Client: My target is the PUA domain of archaeosine tRNA-ribosyltransferase from Methanogenium cariaci, and my binder is an antibody Fv. Where does it sit?

Target: MHALPAPAYRVVVTDEVAAFIREGKNTFAKHVIAADPAIRAGDEVLVVTGADDLLATGSAVLSGGEMLIFNYGVAVKVRQGR

Starting design: VH: EVQLVQSGPELKKPGASVKVSCKASGYTDTDGLLNWVRQAPGQGLEWMGWIDLEDGDTTYADDFKGRFVFSLDTSVSTAYLQISSLKAEDTAVYYCERETIEGNWGQGTLVTVSS VL: DIQVTQSPSSLSASVGDRVTITCITSTDIRTKLNWYQQKPGKVPKLLISGATYLLPGVPSRFSGSGSGTDFTLTISSLQPEDVATYYCLQLSLFVSTFGQGTKVEIK

In silico complex, binder last:
Amino acid sequence: MHALPAPAYRVVVTDEVAAFIREGKNTFAKHVIAADPAIRAGDEVLVVTGADDLLATGSAVLSGGEMLIFNYGVAVKVRQGR
Amino acid sequence: EVQLVQSGPELKKPGASVKVSCKASGYTDTDGLLNWVRQAPGQGLEWMGWIDLEDGDTTYADDFKGRFVFSLDTSVSTAYLQISSLKAEDTAVYYCERETIEGNWGQGTLVTVSS
Amino acid sequence: DIQVTQSPSSLSASVGDRVTITCITSTDIRTKLNWYQQKPGKVPKLLISGATYLLPGVPSRFSGSGSGTDFTLTISSLQPEDVATYYCLQLSLFVSTFGQGTKVEIK
């Protein structure tokens, strides 16, 4: 799961929401602070902290660019928290 | 496209309770956040909180902790706002709003609290 | 909860005027601020997401700027159909906060 170097397939969230996401909650666009621009909707992604700590895996709802633009809605449907 | 249809206006006395419904019609989407927003007559928008449509988890703004309770009935794609111990200052239009790119808003429900 | 101060509370301007509305937040929220328009008798409508992104279908005379704590909505040339109340919304953490609103009228 961390086989790829950052930023590949990373969705980076604020530290304040880390525990929330580790519990398996979805990642909301408003909490995303960086995202790999190569991400397309439907891609499998890693939700991480700024330090690249793995919080969850899931399916992108938004592209990497859209996650940073849209402060609204679900960015990643989390399949499994860590 | 999802439309949010809210229950009709309510007239209540102080001390009573009210339950406002917000039903997703058409395409059903069971993820994301549903926000509740209050607007008293002639006043600005007040963000009340959200409910997570997937698991029913809730968050409330400080002014809305206590008498205001959000809930879901996923079997009928409906969210609820319950207000207990109604006060005159609870008189307002209450909106539900999905946290989506489209920013879908319900039509609003007027709750009037009057002696 | 993060405090949001929106100014002015109301303004009156002529068609074609440049209109500027500001929101100041009590803490750094990066770009996690949206702008809404509410026309009289209507539900609010999202205009700008993430401080600067104009949603599809919103006229190009609307623009947003700022990051951190100071944010601006600008209408470059006010039109009669822009009569509305405008709100910013900070959504940086779990709890969001609306600004107090700016009522825009035509002279």
């Amino acid at each position: 799961m961390h086989a790829l170097p950052a930023p590949a397939y990373r969705v980076v969230v604020t530290d304040e929401v880390a525990a929330f996401i580790r519990e398996g909650k979805n990642t909301f666009a408003k909490h995303v602070i960086a995202a790999d621009p190569a991400i397309r909707a439907g891609d499998e992604v890693l939700v991480v902290t700024g330090a690249d700590d793995l919080l969850a895996t899931g399916s992108a709802v938004l592209s990497g660019g859209e996650m940073l633009i849209f402060n609204y809605g679900v960015a990643v449907k989390v399949r499994q928290g860590r | 496209e999802v439309q949010l249809v809210q229950s009709g206006p309510e007239l209540k006395k102080p001390g009573a309770s009210v339950k406002v419904s917000c039903k997703a019609s058409g395409y059903t989407d069971t993820d994301g956040l549903l926000n509740w927003v209050r607007q008293a007559p002639g006043q600005g928008l007040e963000w009340m909180g959200w409910i997570d449509l997937e698991d029913g988890d809730t968050t409330y703004a400080d002014d809305f902790k206590g008498r205001f309770v959000f809930s879901l009935d996923t079997s009928v794609s409906t969210a609820y706002l319950q207000i207990s111990s109604l006060k005159a200052e609870d008189t307002a239009v209450y909106y539900c709003e999905r946290e989506t790119i489209e920013g879908n808003w319900g039509q609003g429900t007027l709750v009037t609290v009057s002696s | 909860d993060i405090q949001v101060t929106q100014s002015p509370s109301s303004l009156s301007a002529s068609v074609g005027d440049r209109v500027t509305i500001t929101c100041i937040t009590s803490t750094d929220i990066r770009t996690k601020l949206n702008w809404y328009q509410q026309k009289p008798g209507k539900v609010p409508k999202l205009l700008i997401s993430g401080a600067t992104y104009l949603l599809p279908g919103v006229p190009s005379r609307f623009s947003g700027s700022g990051s951190g704590t100071d944010f601006t909505l600008t209408i470059s040339s006010l039109q009669p159909e822009d009569v509305a109340t405008y709100y910013c919304l900070q959504l940086s953490l779990f709890v969001s906060t609306f600004g107090q609103g700016t009522k825009v009228e035509i002279k």

Consultant: On a surface of helices and loops that includes the target's lysines K25, K30 and K77 and its stretch from I69 to V74. All structures and outcomes here are computed, not measured. Numbering runs sequentially along each chain, and residues without a heavy-chain or light-chain label are the target's.

Client: One mutant combines heavy-chain G103D with light-chain R30K and S49F. The glycine has no steady contact, the arginine rests on I33, and the serine hydrogen-bonds to the I69 backbone. Does binding improve?

Consultant: No, predicted binding declines. The phenylalanine lies against F70 and Y72, while the other new residues make no lasting contact. Heavy-chain E99 loses its backbone bond to G73, and heavy-chain I101 leaves F70. The ring may crowd that loop, but the swaps cannot be separated.

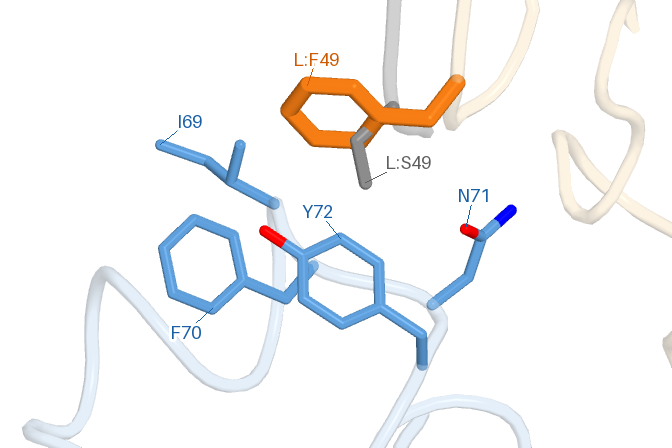
Light-chain S49F beside target I69, F70, N71 and Y72, with the old side chain gray, the new one orange and target residues blue. These views use one predicted model apiece and draw its polar contacts as dashes; some don't hold up in repeat predictions, and the text doesn't count them.

Client: Heavy-chain I101 leans on F70. Is I101V an upgrade?

Consultant: No, more of a predicted sidegrade, so isoleucine stays. Valine meets Y72 instead, and light-chain G50 gains a backbone bond to I69, apparently an even trade.

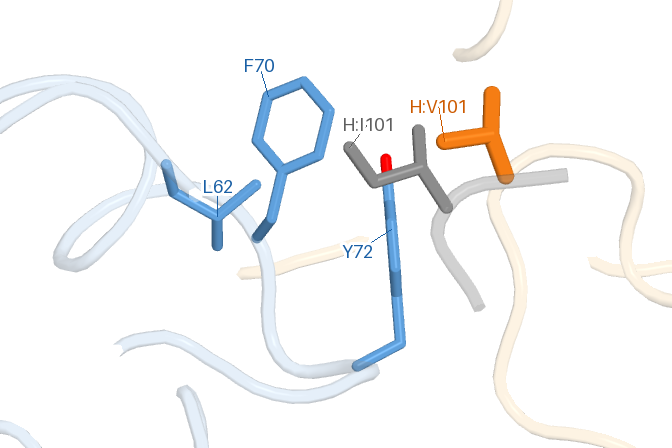
Heavy-chain I101V with target L62, F70 and Y72.

Client: Light-chain L91 sits against K30 and N71. Is L91N a gain or a loss?

Consultant: A large predicted gain, making this the best design so far. Asparagine keeps both contacts and adds hydrogen bonds to K30 and the N71 backbone. An amide of roughly leucine's size probably suits this polar spot better than hydrocarbon.

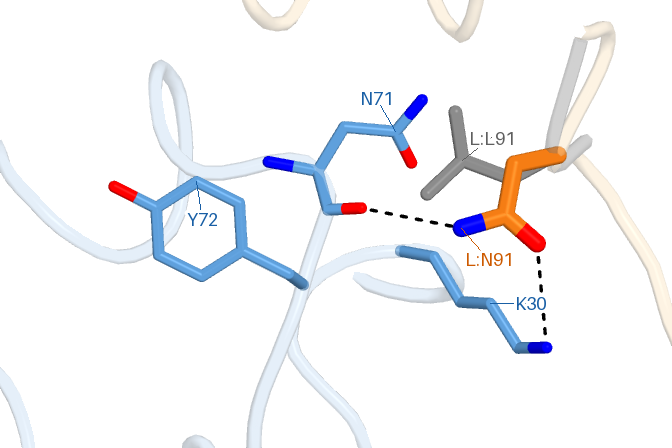
Light-chain L91N with target K30, N71 and Y72.

Client: On that design, how would you label heavy-chain G32E and D52G with light-chain S49Y? The glycine grazes F28 and V74, and the aspartate K25 and F28. The serine bonds to the I69 and N71 backbones and touches Y72.

Consultant: A predicted loss. Neither new heavy-chain residue holds a contact, and the tyrosine rests on N71. The antibody shifts, breaking the salt bridge from heavy-chain D55 to K25, perhaps to accommodate the added bulk.

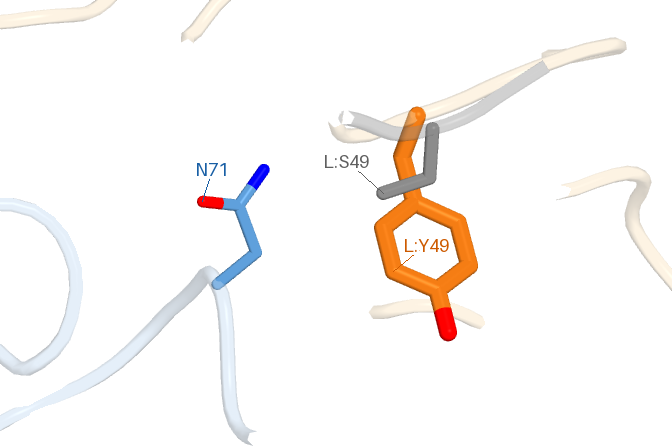
Light-chain S49Y near target N71, with the old binder overlaid on the new pose.

Client: Heavy-chain E99 lies against Y72. Does E99L favour or disfavour binding?

Consultant: It disfavours binding in the model. Leucine still meets Y72, while light-chain F94 loses H31. Those contacts do not really explain the decline.

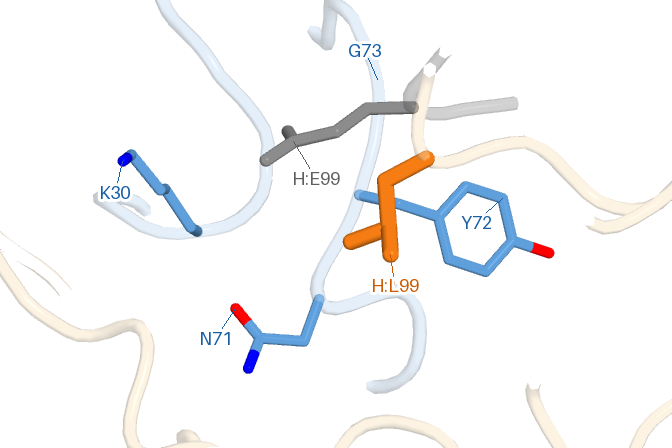
Heavy-chain E99L with target K30, N71, Y72 and G73.

Client: Take heavy-chain D57Q with light-chain S49W and F94L. The aspartate pairs with K25, the serine contacts I69, N71 and Y72, and the phenylalanine covers V17, F20 and H31. True or false: binding changes very little.

Consultant: False; predicted binding deteriorates. Glutamine touches K25 without a salt bridge, tryptophan trades the serine's hydrogen bonds for packing along I69, F70 and Y72, and leucine misses H31. Any of these could contribute.

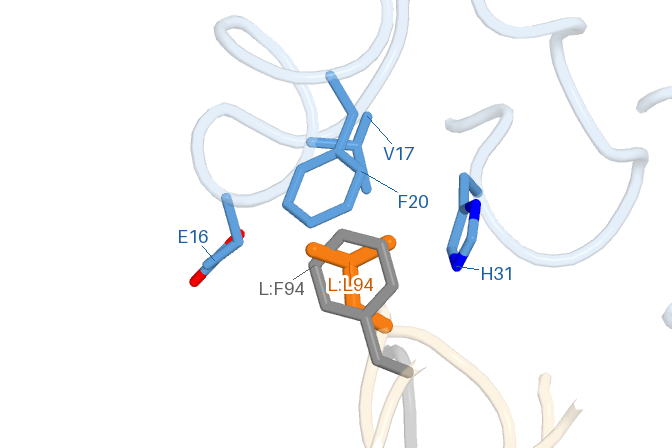
Light-chain F94L with target E16, V17, F20 and H31.

Client: Do light-chain N34R, S49F and S92R improve on the best design so far? The asparagine hydrogen-bonds to N71, the first serine bonds to the I69 and N71 backbones, and the second brushes K30 and H31.

Consultant: No, predicted binding declines sharply. No reliable pose emerges, so the new contacts are unknown. These much larger side chains may simply not fit.

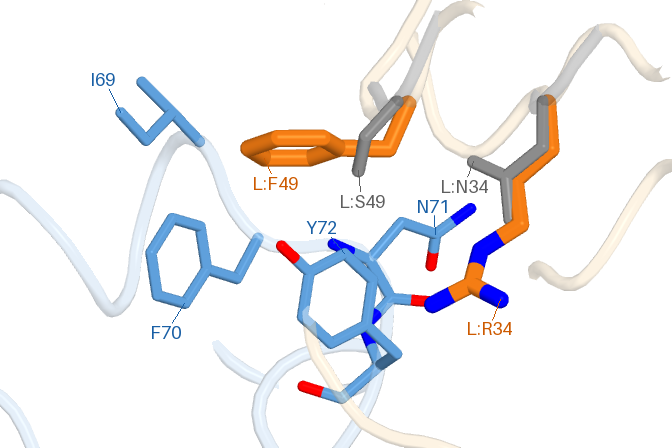
Light-chain S49F and N34R near target I69 to Y72, with the mutant overlaid on the earlier design's pose.

Client: Is heavy-chain D52S with light-chain N91D and L93V an upgrade? The aspartate skims K25 and F28, and the asparagine bonds to K30 and N71. The leucine touches E16 while its backbone bonds to K30 and H31.

Consultant: No, a computed downgrade. Serine makes no steady contact, and valine keeps E16 and H31 but drops K30. The new aspartate forms a salt bridge with K30 but loses the N71 backbone bond, plausibly because a carboxylate cannot donate a hydrogen bond.

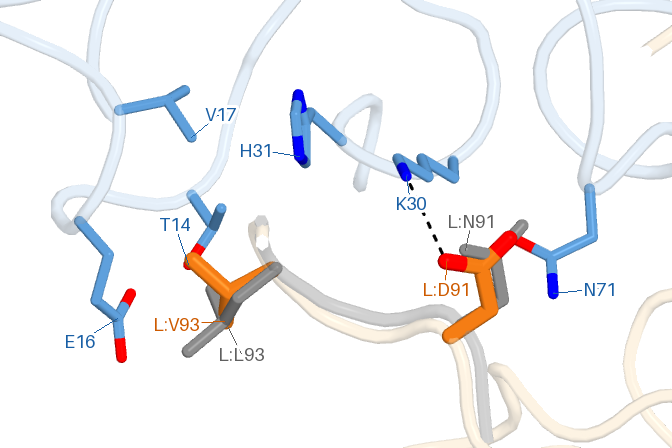
Light-chain L93V and N91D with target E16, K30, H31 and N71.

Client: Are heavy-chain G32D and G103S with light-chain V95S a gain or a loss? The first glycine grazes F28 and V74, and the other residues have no steady contact.

Consultant: Seemingly a gain, by prediction, and all three carry forward. The aspartate only brushes V74, and light-chain S95 stays off the target. Heavy-chain S103 settles against Y72, heavy-chain E97 hydrogen-bonds to that tyrosine, and heavy-chain I101 reaches L62. A better fit around Y72 may outweigh contacts lost by the light chain, though no single swap can be credited.

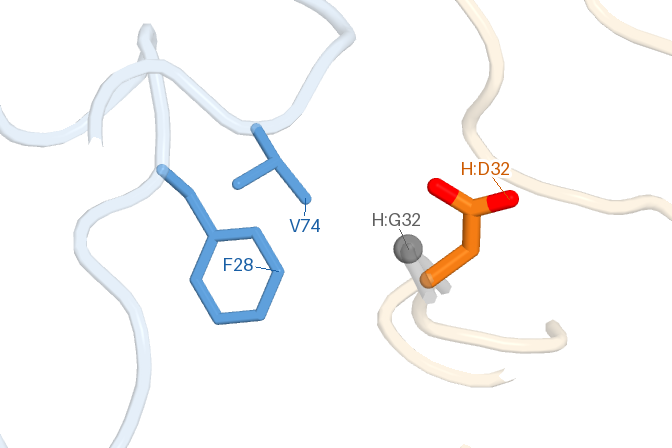
Heavy-chain G32D with target F28 and V74.

Client: Heavy-chain D31 touches V74 and forms a salt bridge with K77. Is D31K a gain, a loss or neutral?

Consultant: A large predicted loss. The lysine turns to N26 and the G24 backbone. Reversing the charge removes the bridge and probably brings repulsion from K77.

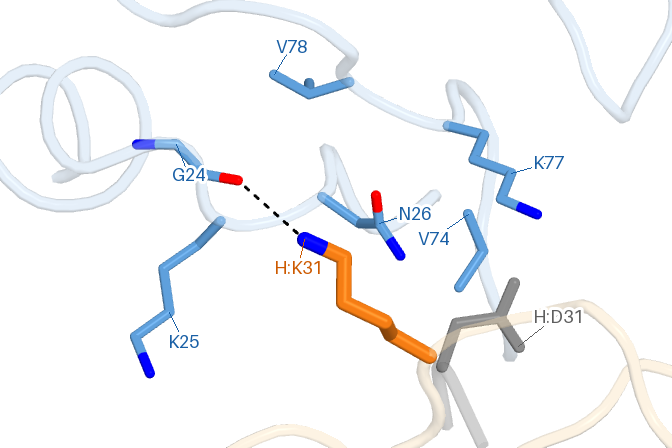
Heavy-chain D31K with target G24, N26, V74 and K77.

Client: Light-chain S49 now bonds only to the N71 backbone. Does S49D favour or disfavour binding?

Consultant: It strongly disfavours modelled binding. Aspartate hydrogen-bonds to N71, but the antibody moves, and heavy-chain D52 and D55 lose K25, the former pairing with K77 instead. Together with the aromatic mutants, this suggests the position needs something small and uncharged.

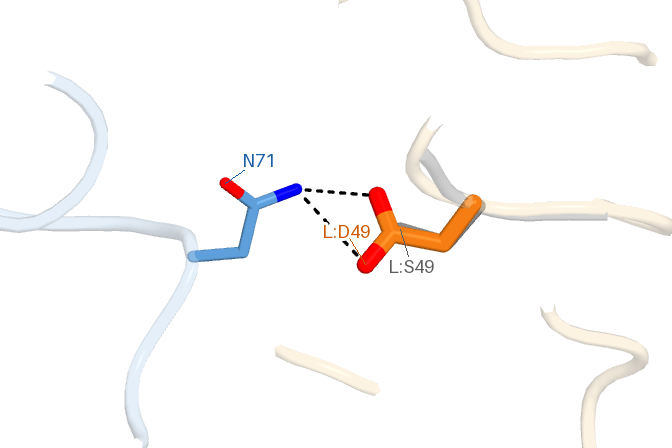
Light-chain S49D near target N71, with the old binder overlaid on the new pose.

Client: Light-chain G50 just skims I69 and N71. True or false: G50L changes binding very little.

Consultant: False; expected binding deteriorates greatly. Leucine presses on N71, the pose shifts, and the same K25 bridges break. The glycine probably leaves room for the target's close approach.

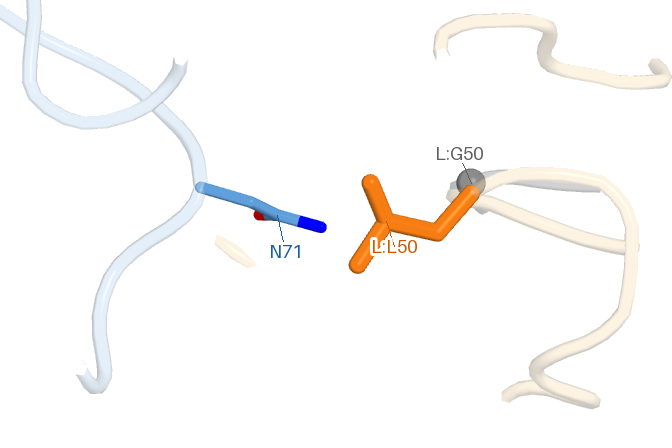
Light-chain G50L near target N71, with the old binder overlaid on the new pose.

Client: Do heavy-chain D52N and D55Q with light-chain T31L improve binding? Both aspartates pair with K25, and the threonine grazes L68.

Consultant: No, predicted binding falls steeply. Asparagine merely brushes F28, glutamine skims G24 to N26, and leucine finds no steady partner. Neutral amides cannot replace the salt bridges, a likely cause, although heavy-chain E97 also lets go of Y72.

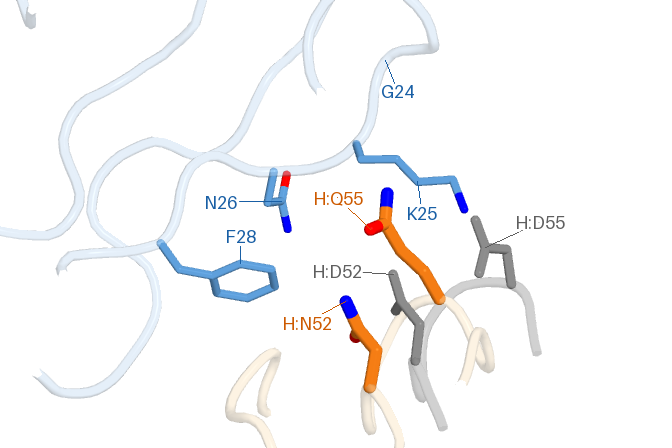
Heavy-chain D55Q and D52N with target G24, K25, N26 and F28.

Client: Is heavy-chain I101P with light-chain N91S and L93N an upgrade? The isoleucine rests on L62 and F70, the asparagine bonds to K30 and touches Y72, and the leucine contacts E16 and H31.

Consultant: No, a major predicted downgrade. Proline meets Y72 instead, serine hardly reaches K30 or N71, and the new asparagine keeps only the backbone bond to H31. Lost hydrophobic packing and a serine too short to bond with K30 may both matter.

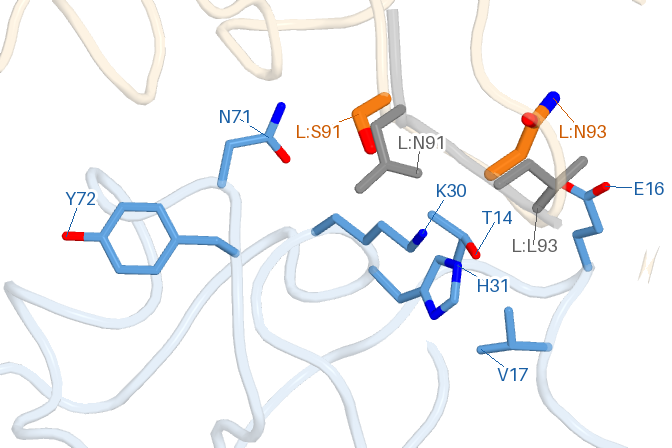
Light-chain L93N and N91S with target E16, K30, H31, N71 and Y72.

Client: Are light-chain R30I, L89M and S92G a gain or a loss? The arginine bonds to the K30 backbone and lies on I33, the leucine touches Y72, and the serine brushes K30 and H31.

Consultant: Seemingly a large loss, as computed. Isoleucine keeps I33 without the hydrogen bond, methionine keeps Y72, and glycine remains marginal. Light-chain N91 loses Y72 and light-chain L93 its bond to H31, perhaps because glycine loosens their loop.

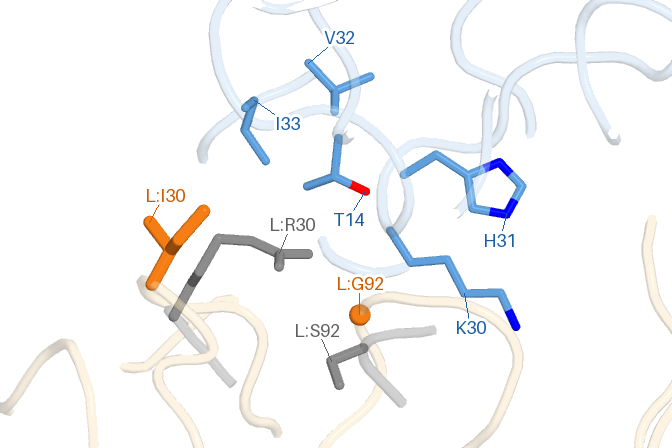
Light-chain R30I and S92G with target K30, H31 and I33.

Client: How would you label heavy-chain D32E and N35V with light-chain S92T? The old residues make only glancing contact: the aspartate with V74, the asparagine with Y72, and the serine with K30 and H31.

Consultant: A predicted loss. Glutamate and threonine stay peripheral, and valine has no steady contact. Heavy-chain E97 and S103 lose Y72 as other residues move onto it, so the cost may be indirect.

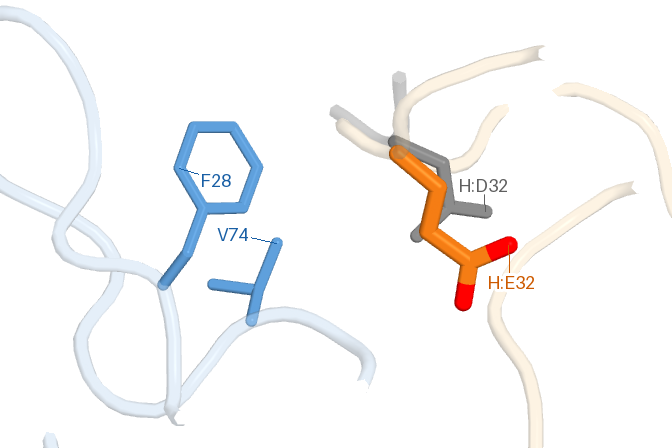
Heavy-chain D32E with target F28 and V74.

Client: Do heavy-chain D52Q and I101T with light-chain L33F favour or disfavour binding? The aspartate pairs with K25, the isoleucine covers L62 and F70, and the leucine grazes N71.

Consultant: They strongly disfavour predicted binding. Glutamine moves to F28, threonine keeps only F70, and phenylalanine still just grazes N71. Heavy-chain D55 also loses K25, and heavy-chain E97 loses Y72. Weaker charge pairing and reduced packing are both plausible causes.

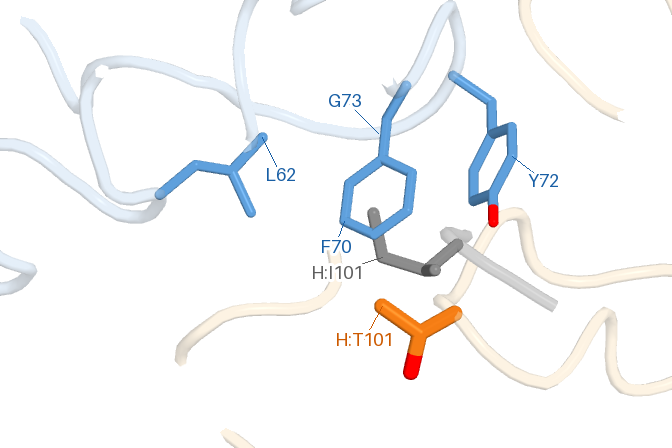
Heavy-chain I101T with target L62, F70, Y72 and G73.

Client: Which design comes out best overall?

Consultant: The one carrying light-chain L91N and V95S with heavy-chain G32D and G103S. It is predicted to bind far better than the start, with a confidently modelled interface.

Final design: VH: EVQLVQSGPELKKPGASVKVSCKASGYTDTDDLLNWVRQAPGQGLEWMGWIDLEDGDTTYADDFKGRFVFSLDTSVSTAYLQISSLKAEDTAVYYCERETIESNWGQGTLVTVSS VL: DIQVTQSPSSLSASVGDRVTITCITSTDIRTKLNWYQQKPGKVPKLLISGATYLLPGVPSRFSGSGSGTDFTLTISSLQPEDVATYYCLQNSLFSSTFGQGTKVEIK

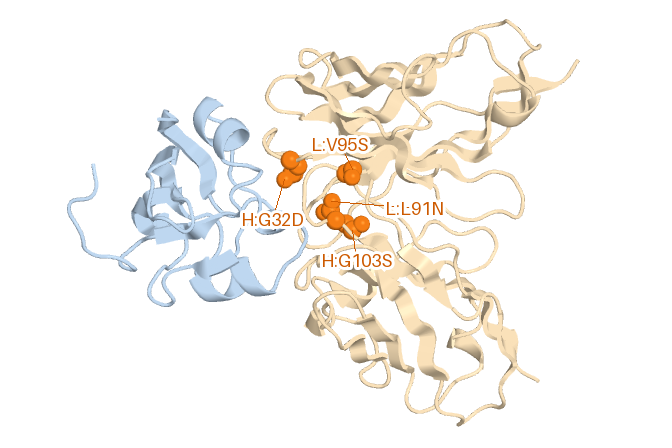
The whole final complex, with the target pale blue, the binder pale orange and side chains that differ from the start as orange spheres.

Client: So what does this target want from a binder?

Consultant: The predictions favour acids facing its lysines: heavy-chain D31 for K77, heavy-chain D52, D55 and D57 for K25, and heavy-chain E99 for K30. Around K30 and N71 they favour neutral amides, at light-chain N34 and especially light-chain N91, the only gain traced to a single swap. Heavy-chain E97 and S103 help enclose Y72, while hydrophobic heavy-chain I101 covers L62 and F70 and aromatic light-chain F94 covers V17 and F20.

They argue against reversing or neutralising those acids, adding bulk or negative charge at light-chain S49, and enlarging light-chain G50. The firmest warnings come from single swaps, at heavy-chain D31 and E99 and light-chain S49 and G50.